What the Side Chains Do: A Minibinder on the Flagellar Protein FliJ

Let me start with the two chains. The target is the bacterial flagellar protein FliJ, possibly one domain of it: MQVGAATVMELEDASARVAAVGEELEAIEGQLIRLTREGSAGERSLDSVIEELASLVTRLPTAYTTLQECLERRDVTYELVTSVGELHKRVVWLYRRLQLEQVFFSKLRLERTLRDVLYRQILETYDEFSSLEEKEAHLRALSETALASELLKRQDGGEQ
The binder is an 82-residue minibinder, and this is the starting design: MIMTLEEKIDELFEERKKLLLEMGREVDEEYTEEDEEEDVEVYEELKKEAKEKIKTLDDLYEVLPEVFDKFFDEQWKKLLKR

In silico complex, binder last:
């Protein structure tokens, strides 16, 4: 879009700009939902989920600023104010929702990383310990997560 | 530290509940104690339904997005009515 008198007139269709923000927020929410489901199902790496959630957050300030610019016009209608008010609520709500999902997936990543380290360590040391007592002591020392608890349940159920 | 699956479920849902209630207070300028009680009620019902589906830790993480999506949908509906 070029800047000039004609370009300014094209950019000043506030109703179209507000509709575009609405579409952007719907796209952000759709991507958020997809990322959380793929991340939880193990179909997408948690690093990717966290990175992309952070990327979605960065799109919200532009949406917010666009809405504010639309309200600063002298010819603002009641319908426009109402639409902007609803979308402003949605921007703030999506911002907090994205932050909560970032916290959740950061914790999940930490727990899965610890699980993977513990699992590999248990597997690698299993052949190194020749007695049940040594295996139990090692597993007990590593049992800091729910996965470690699951591994101990399997070992008790079938192991000597 | 060995946690049972039940203890892990309760810990995760309680941590998340605190954050969701804090969010409700932050996004809704008209948020009341009555709103908070309603949110807790919705959340506890969703937790109860989710716990019936959870048999392993992996189940927990697979079920949680659905629980949270449903809570967010109800929260958004309330916010729109303001």
């Amino acid at each position: 879009m070029q800047v000039g008198a004609a370009t300014v007139m094209e950019l000043e269709d506030a109703s179209a700009r507000v509709a575009a923000v609405g579409e952007e927020l719907e796209a952000i929410e759709g991507q958020l939902i997809r990322l959380t489901r793929e991340g939880s199902a193990g179909e997408r790496s948690l690093d990717s989920v966290i990175e992309e959630l952070a990327s979605l957050v960065t799109r919200l300030p532009t949406a917010y600023t666009t809405l504010q610019e639309c309200l600063e016009r002298r010819d603002v209608t009641y319908e426009l104010v109402t639409s902007v008010g609803e979308l402003h609520k949605r921007v703030v709500w999506l911002y907090r929702r994205l932050q909560l999902e970032q916290v959740f997936f950061s914790k999940l990543r930490l727990e899965r990383t610890l699980r993977d380290v513990l699992y590999r360590q248990i597997l690698e040391t299993y052949d190194e310990f020749s007695s049940l007592e040594e295996k139990e002591a090692h597993l007990r020392a590593l049992s800091e997560t729910a996965l470690a608890s699951e591994l101990l349940k399997r070992q008790d159920g079938g192991e000597q | 530290m060995i946690m049972t699956l039940e203890e892990k479920i309760d810990e995760l849902f309680e941590e998340r509940k605190k954050l969701l209630l804090e969010m409700g207070r932050e996004v809704d300028e008209e948020y009341t104690e009555e709103d908070e009680e309603e949110d807790v009620e919705v959340y506890e019902e969703l937790k109860k339904e989710a716990k019936e589906k959870i048999k392993t830790l992996d189940d927990l993480y697979e079920v949680l997005p659905e629980v949270f999506d449903k809570f967010f949908d109800e929260q958004w509906k309330k916010l729109l009515k303001r």

Every structure here, and every statement about binding, comes from computation; nothing has been measured at the bench.

The target's site is helical. Down its middle runs a greasy strip, W93, L100, F104 and L108, with positive charges around it: K89, R90, R96, R97 and K107. Negative residues sit there too, E29, E101 and E111, and S40 adds a small polar spot. The binder lays two helices on this surface. From helix 1, L19 and M23 pack on the strip, while E15 pairs with K107 and E26 with R96. From helix 3, Y61, L64, F68, F72, W76 and L79 supply most of the greasy contact, and D69 pairs with R97. This design is our first reference.

We begin in helix 1 with M23F. In the reference, M23 packs on the target's W93, R96 and R97. For the M23F variant, predicted binding to the target deteriorates badly. The model finds no trustworthy position for the binder, so there are no new contacts to read. Phenylalanine is also greasy, but stiffer than methionine, and that may suit this spot less well.

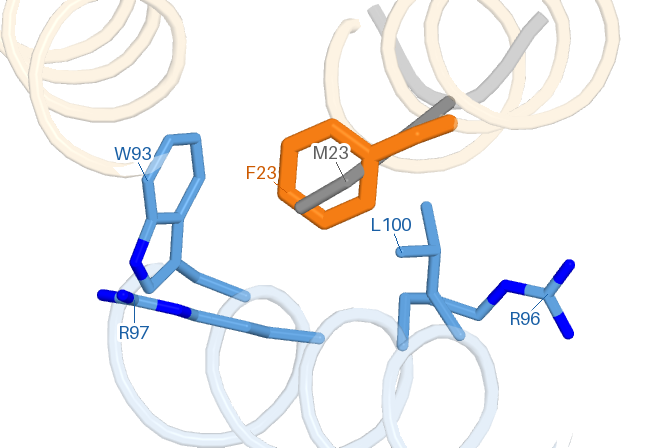
M23F in close-up, with the old side chain in gray, the new one in orange and target residues W93, R96, R97 and L100 in blue. The close-ups each come from a single predicted structure, whose polar contacts are dashed; the discussion ignores those that don't recur across predictions.

Next come three mutations together, L19I + L64V + F68M. L19 packs on the target's L100, while L64 and F68 both pack on F104. Following these mutations, the binder is predicted to bind the target far more weakly. Again no reliable placement emerges. All three new residues are still greasy, so lost shape match is a possible cause, but the trio can't tell us where.

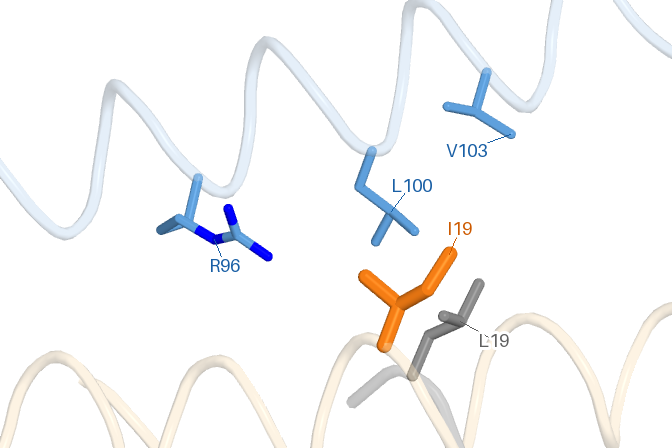
L19I in close-up, with target residues R96, L100 and V103.

Now V27A + Y61H + F72D. V27 packs on the target's R96. Y61 packs on F104 and L108, hydrogen-bonds to E111, and uses its backbone to hydrogen-bond to S40. F72 packs on W93, R97 and L100. After these mutations, the binder is expected to show a large loss in affinity relative to the reference. The binding position is lost in the model. F72D swaps a greasy ring for a charge beside W93 and L100, a plausible contributor, though the three changes aren't separated.

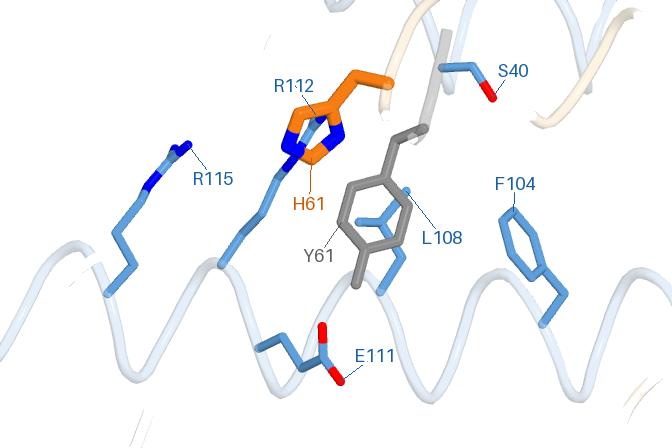
Y61H laid onto the earlier design's pose, with target residues S40, F104, L108, E111, R112 and R115.

The next variant is E22K + D59E + P65M. Neither E22 nor D59 has a steady target contact, and P65 packs on the target's S40. For this variant, binding to the target probably deteriorates, and by a wide margin. The model can't place it with confidence, and the old contacts don't explain so large a drop.

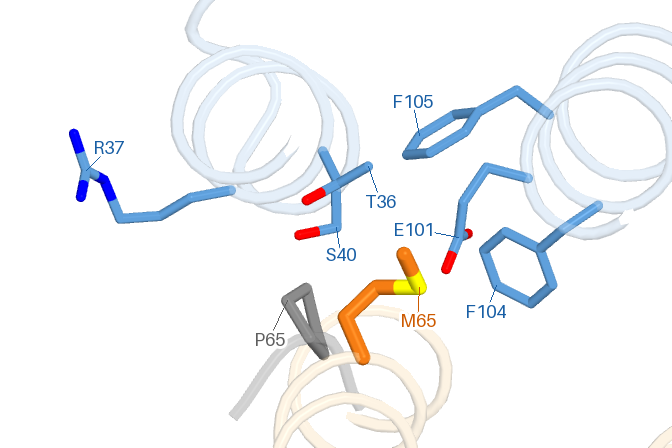
P65M in close-up, with target residues T36, R37, S40, E101, F104 and F105.

A gentler-looking swap follows, L57I, near the start of helix 3. L57 makes no steady contact with the target. Following L57I, this binder is predicted to bind the target more weakly, a plain loss and not a collapse. I57 just grazes the target's R115, and the whole binder shifts a little. The two side chains are equally greasy and differ only in shape, so the contacts leave the result largely unexplained.

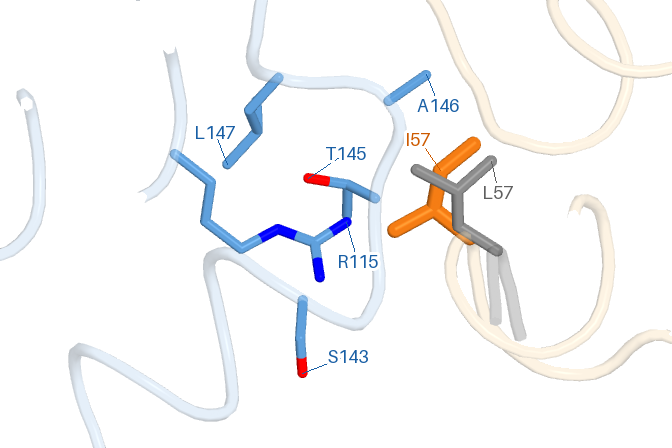
L57I in close-up, with target residues R115, S143, T145, A146 and L147.

We return to the greasy strip with L19F + F68L + F72R. The old residues pack on L100, on F104, and on W93, R97 and L100, in that order. After these mutations, the binder will, by prediction, show a large loss in affinity relative to the reference. No dependable pose remains. F72R brings a positive charge up to the target's R97, which may hurt, but the other two mutations could share the blame.

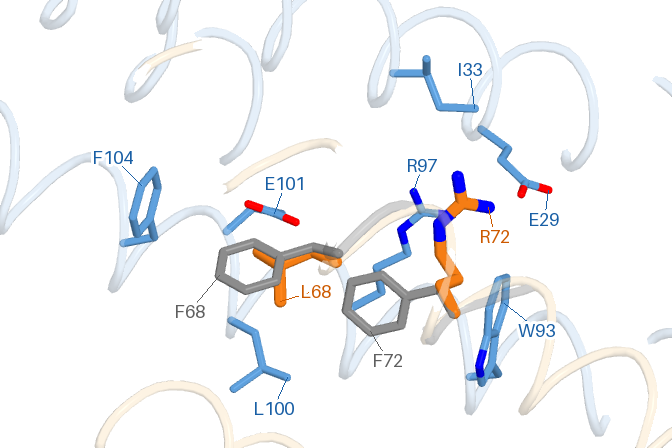
F72R and F68L laid onto the earlier design's pose, with target residues E29, I33, W93, R97, L100, E101 and F104.

Position 72 changes again in I2N + L20F + F72P. I2 has no steady target contact, L20 only brushes L100, and F72 packs as before. For this variant, predicted binding to the target deteriorates severely. The model has no settled answer for where it sits. Proline tends to disrupt a helix, so F72P is a reasonable suspect, though not an isolated one.

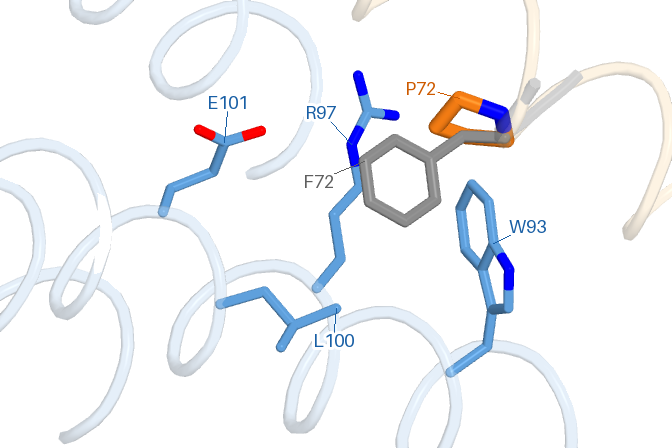
F72P laid onto the earlier design's pose, with target residues W93, R97, L100 and E101.

Position 20 now gets a test of its own, L20Y. The leucine's only target contact is that light touch on L100. Following L20Y, the binder is predicted to bind the target much more weakly. The pose can't be trusted. A light touch hardly accounts for such a drop; tyrosine's extra bulk may be poorly tolerated here.

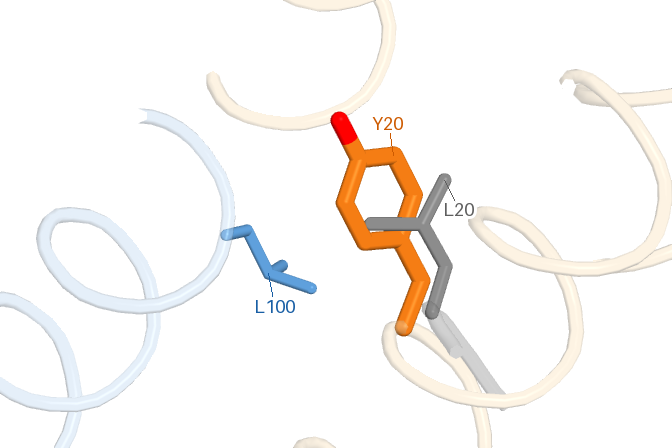
L20Y in close-up, with target residue L100.

The same position takes a charge in L20K, replacing the same light contact with L100. After L20K, the binder is expected to show a large loss in affinity relative to the reference. Here too the model offers no firm placement. A charged side chain is probably a poor stand-in for a greasy one beside L100.

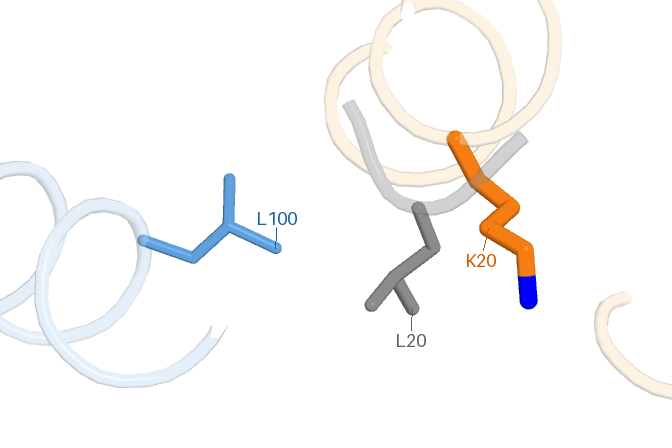
L20K laid onto the earlier design's pose, with target residue L100.

Next is E26P + P65E + R82Q. E26 forms a salt bridge with the target's R96, P65 packs on S40, and R82 just reaches K89. For this variant, binding to the target probably deteriorates sharply. No credible pose survives. E26P removes a charge that pairs with R96 and puts a proline in helix 1, so it may well contribute, but the set doesn't isolate it.

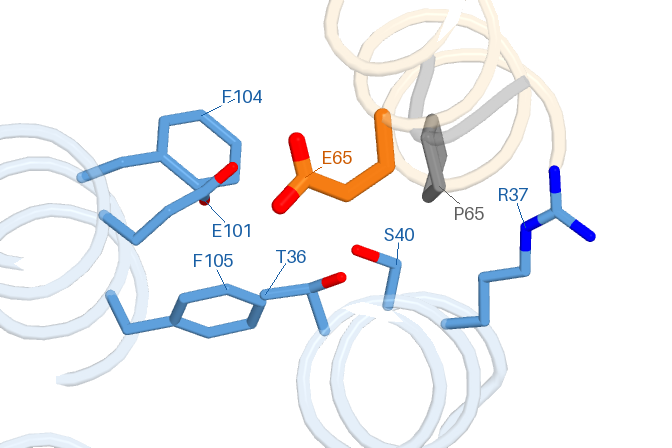
P65E in close-up, with target residues T36, R37, S40, E101, F104 and F105.

Position 65 now changes alone, P65N. The proline packs on S40. Following P65N, this binder is predicted to bind the target more strongly, so P65N is carried forward and becomes the reference. N65 hydrogen-bonds to T36 and packs on both T36 and S40; a polar amide probably suits these two hydroxyl residues. E62 also gains packing on A41. There are costs: R16 loses its contacts with L100, Y61 loses its backbone hydrogen bond to S40, and D69 now lies near the like-charged E101.

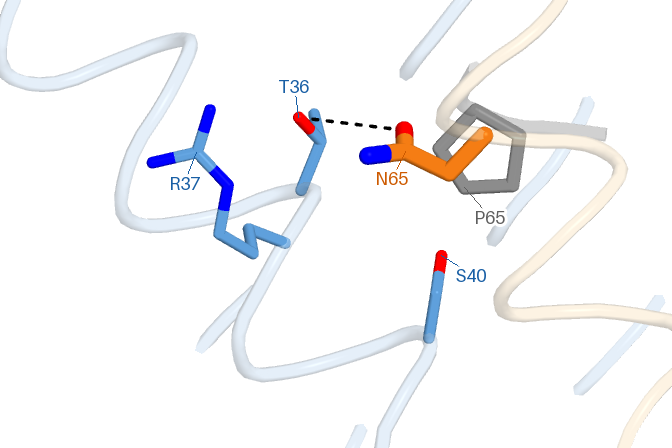
P65N in close-up, with target residues T36, R37 and S40.

On that new reference comes W76K. W76 packs on the target's K89, R90 and W93. After W76K, the binder will, by prediction, show a loss in affinity relative to the reference. The binder settles in a different pose, where K76 pairs with E101 and packs on F104. That salt bridge apparently doesn't make up for the tryptophan's lost packing.

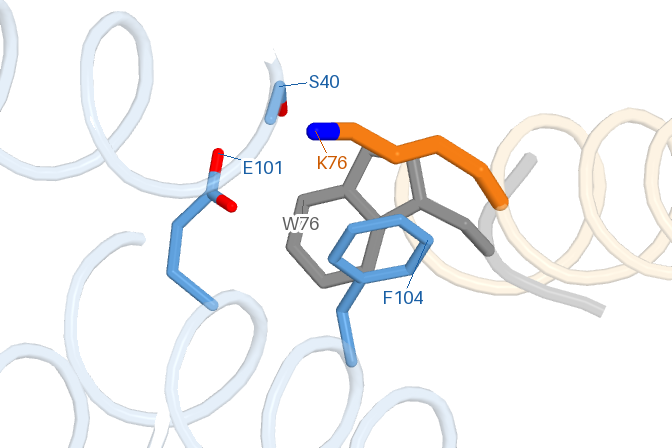
W76K, with the old binder laid onto the new pose and target residues S40, E101 and F104.

The same mutation returns in company, I2V + W76K + L79Y. I2 grazes A141, L142 and A146, W76 packs as just described, and L79 packs on K89 and W93. For this variant, binding to the target probably improves, and all three mutations join P65N in the reference. The pose shifts. K76 now pairs with E29 and packs on W93, Y79 keeps L79's two partners, and V2 has no steady contact. Elsewhere F72 gains F104 and L80 gains K89 and R90, while K8 and E26 lose their salt bridges. Opposite charges at K76 and E29 likely help, but the gain belongs to the set.

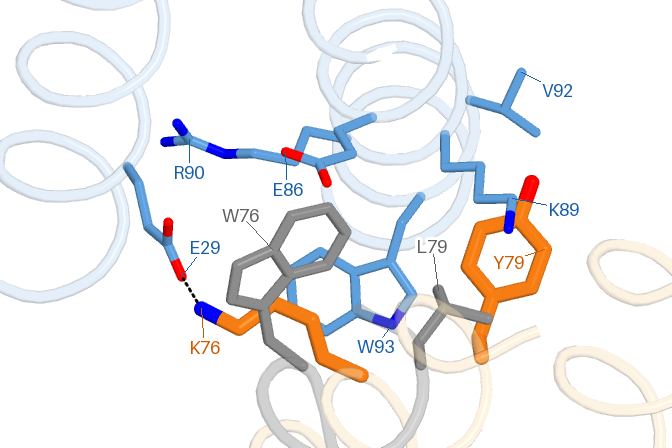
W76K and L79Y in close-up, with target residues E29, E86, K89, R90, V92 and W93.

Near the front end sits M3K. M3 only skims the target's E144 and T145. Following M3K, the binder is predicted to bind the target far more weakly. It lands in a different pose, with K3 brushing F129. A lysine near E144 sounds attractive on paper, and the contacts don't explain why it fails to pay off.

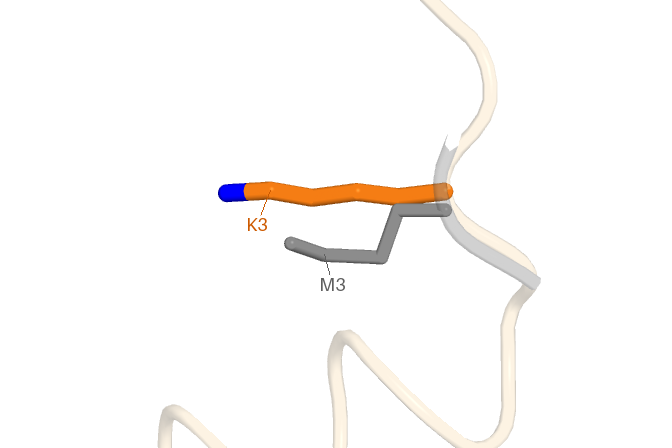
M3K, with the old binder laid onto the new pose and no target residue close enough to be drawn.

Then D58P, in helix 3. D58 has no steady target contact in the reference. After D58P, the binder is expected to show a large loss in affinity relative to the reference. The pose is again different, and P58 only grazes H138. Proline's poor fit within a helix is the likely reason.

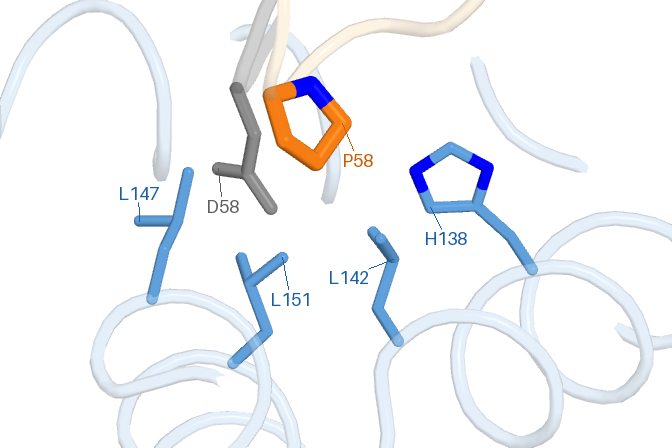
D58P, with the old binder laid onto the new pose and target residues H138, L142, L147 and L151.

Last, F68Q. F68 packs on the target's F104. For the F68Q variant, predicted binding to the target improves, and the mutation is kept. Q68 still packs on F104. K8 regains its salt bridge with E111 and L57 packs on A146, while L19 and L20 lose L100, N65 loses its hydrogen bond to T36, and D58 comes near the like-charged E150. Glutamine evidently can hold F104 without a ring, though the contacts alone don't settle why it does better.

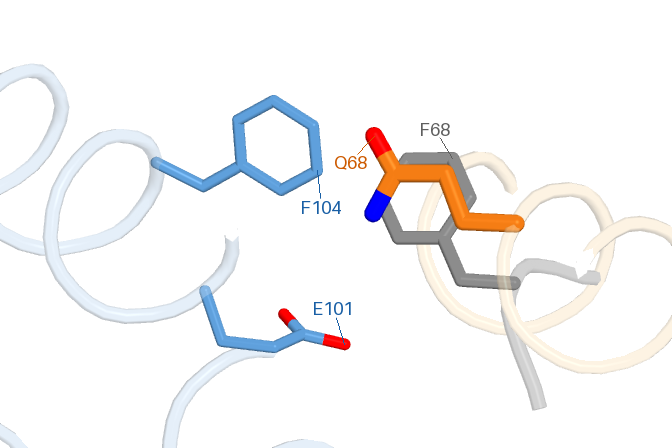
F68Q in close-up, with target residues E101 and F104.

So the overall best is the starting design with I2V + P65N + F68Q + W76K + L79Y, predicted to bind far more strongly than the start: MVMTLEEKIDELFEERKKLLLEMGREVDEEYTEEDEEEDVEVYEELKKEAKEKIKTLDDLYEVLNEVQDKFFDEQKKKYLKR

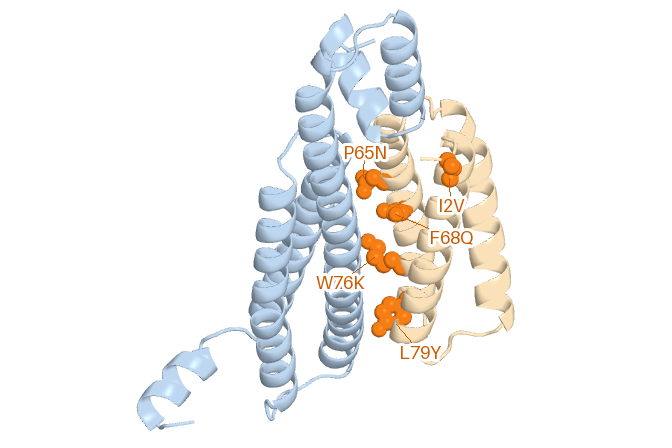
The whole final complex, with the target in pale blue, the binder in pale orange and the side chains that differ from the start as orange spheres.

What does this target want from a binder, as far as the predictions go? They favor greasy side chains along the strip: M23 on W93 and L100, F72 on W93, L100 and F104, and Y79 on W93 and K89. Methionine beats phenylalanine at 23. At 72, aspartate, arginine and proline all appear in failing sets, never alone, so keeping phenylalanine is the cautious choice. Leucine looks important at 20, where tyrosine and lysine each fail on their own, and at 57 it beats isoleucine.

At 65, beside T36 and S40, the predictions favor a small polar asparagine. At 68, glutamine works against F104, while methionine and leucine were tried only within failing sets on an earlier reference. Lysine at 76 depends on its setting: it loses alone and wins alongside I2V and L79Y, where it meets E29.

Around the edge, match charges: K8 with E111, E15 with K107, D69 with R97, D58 with K153. Avoid proline inside the helices; D58P shows that most clearly. And don't count on a charge near an opposite one to help by itself, as M3K reminds us.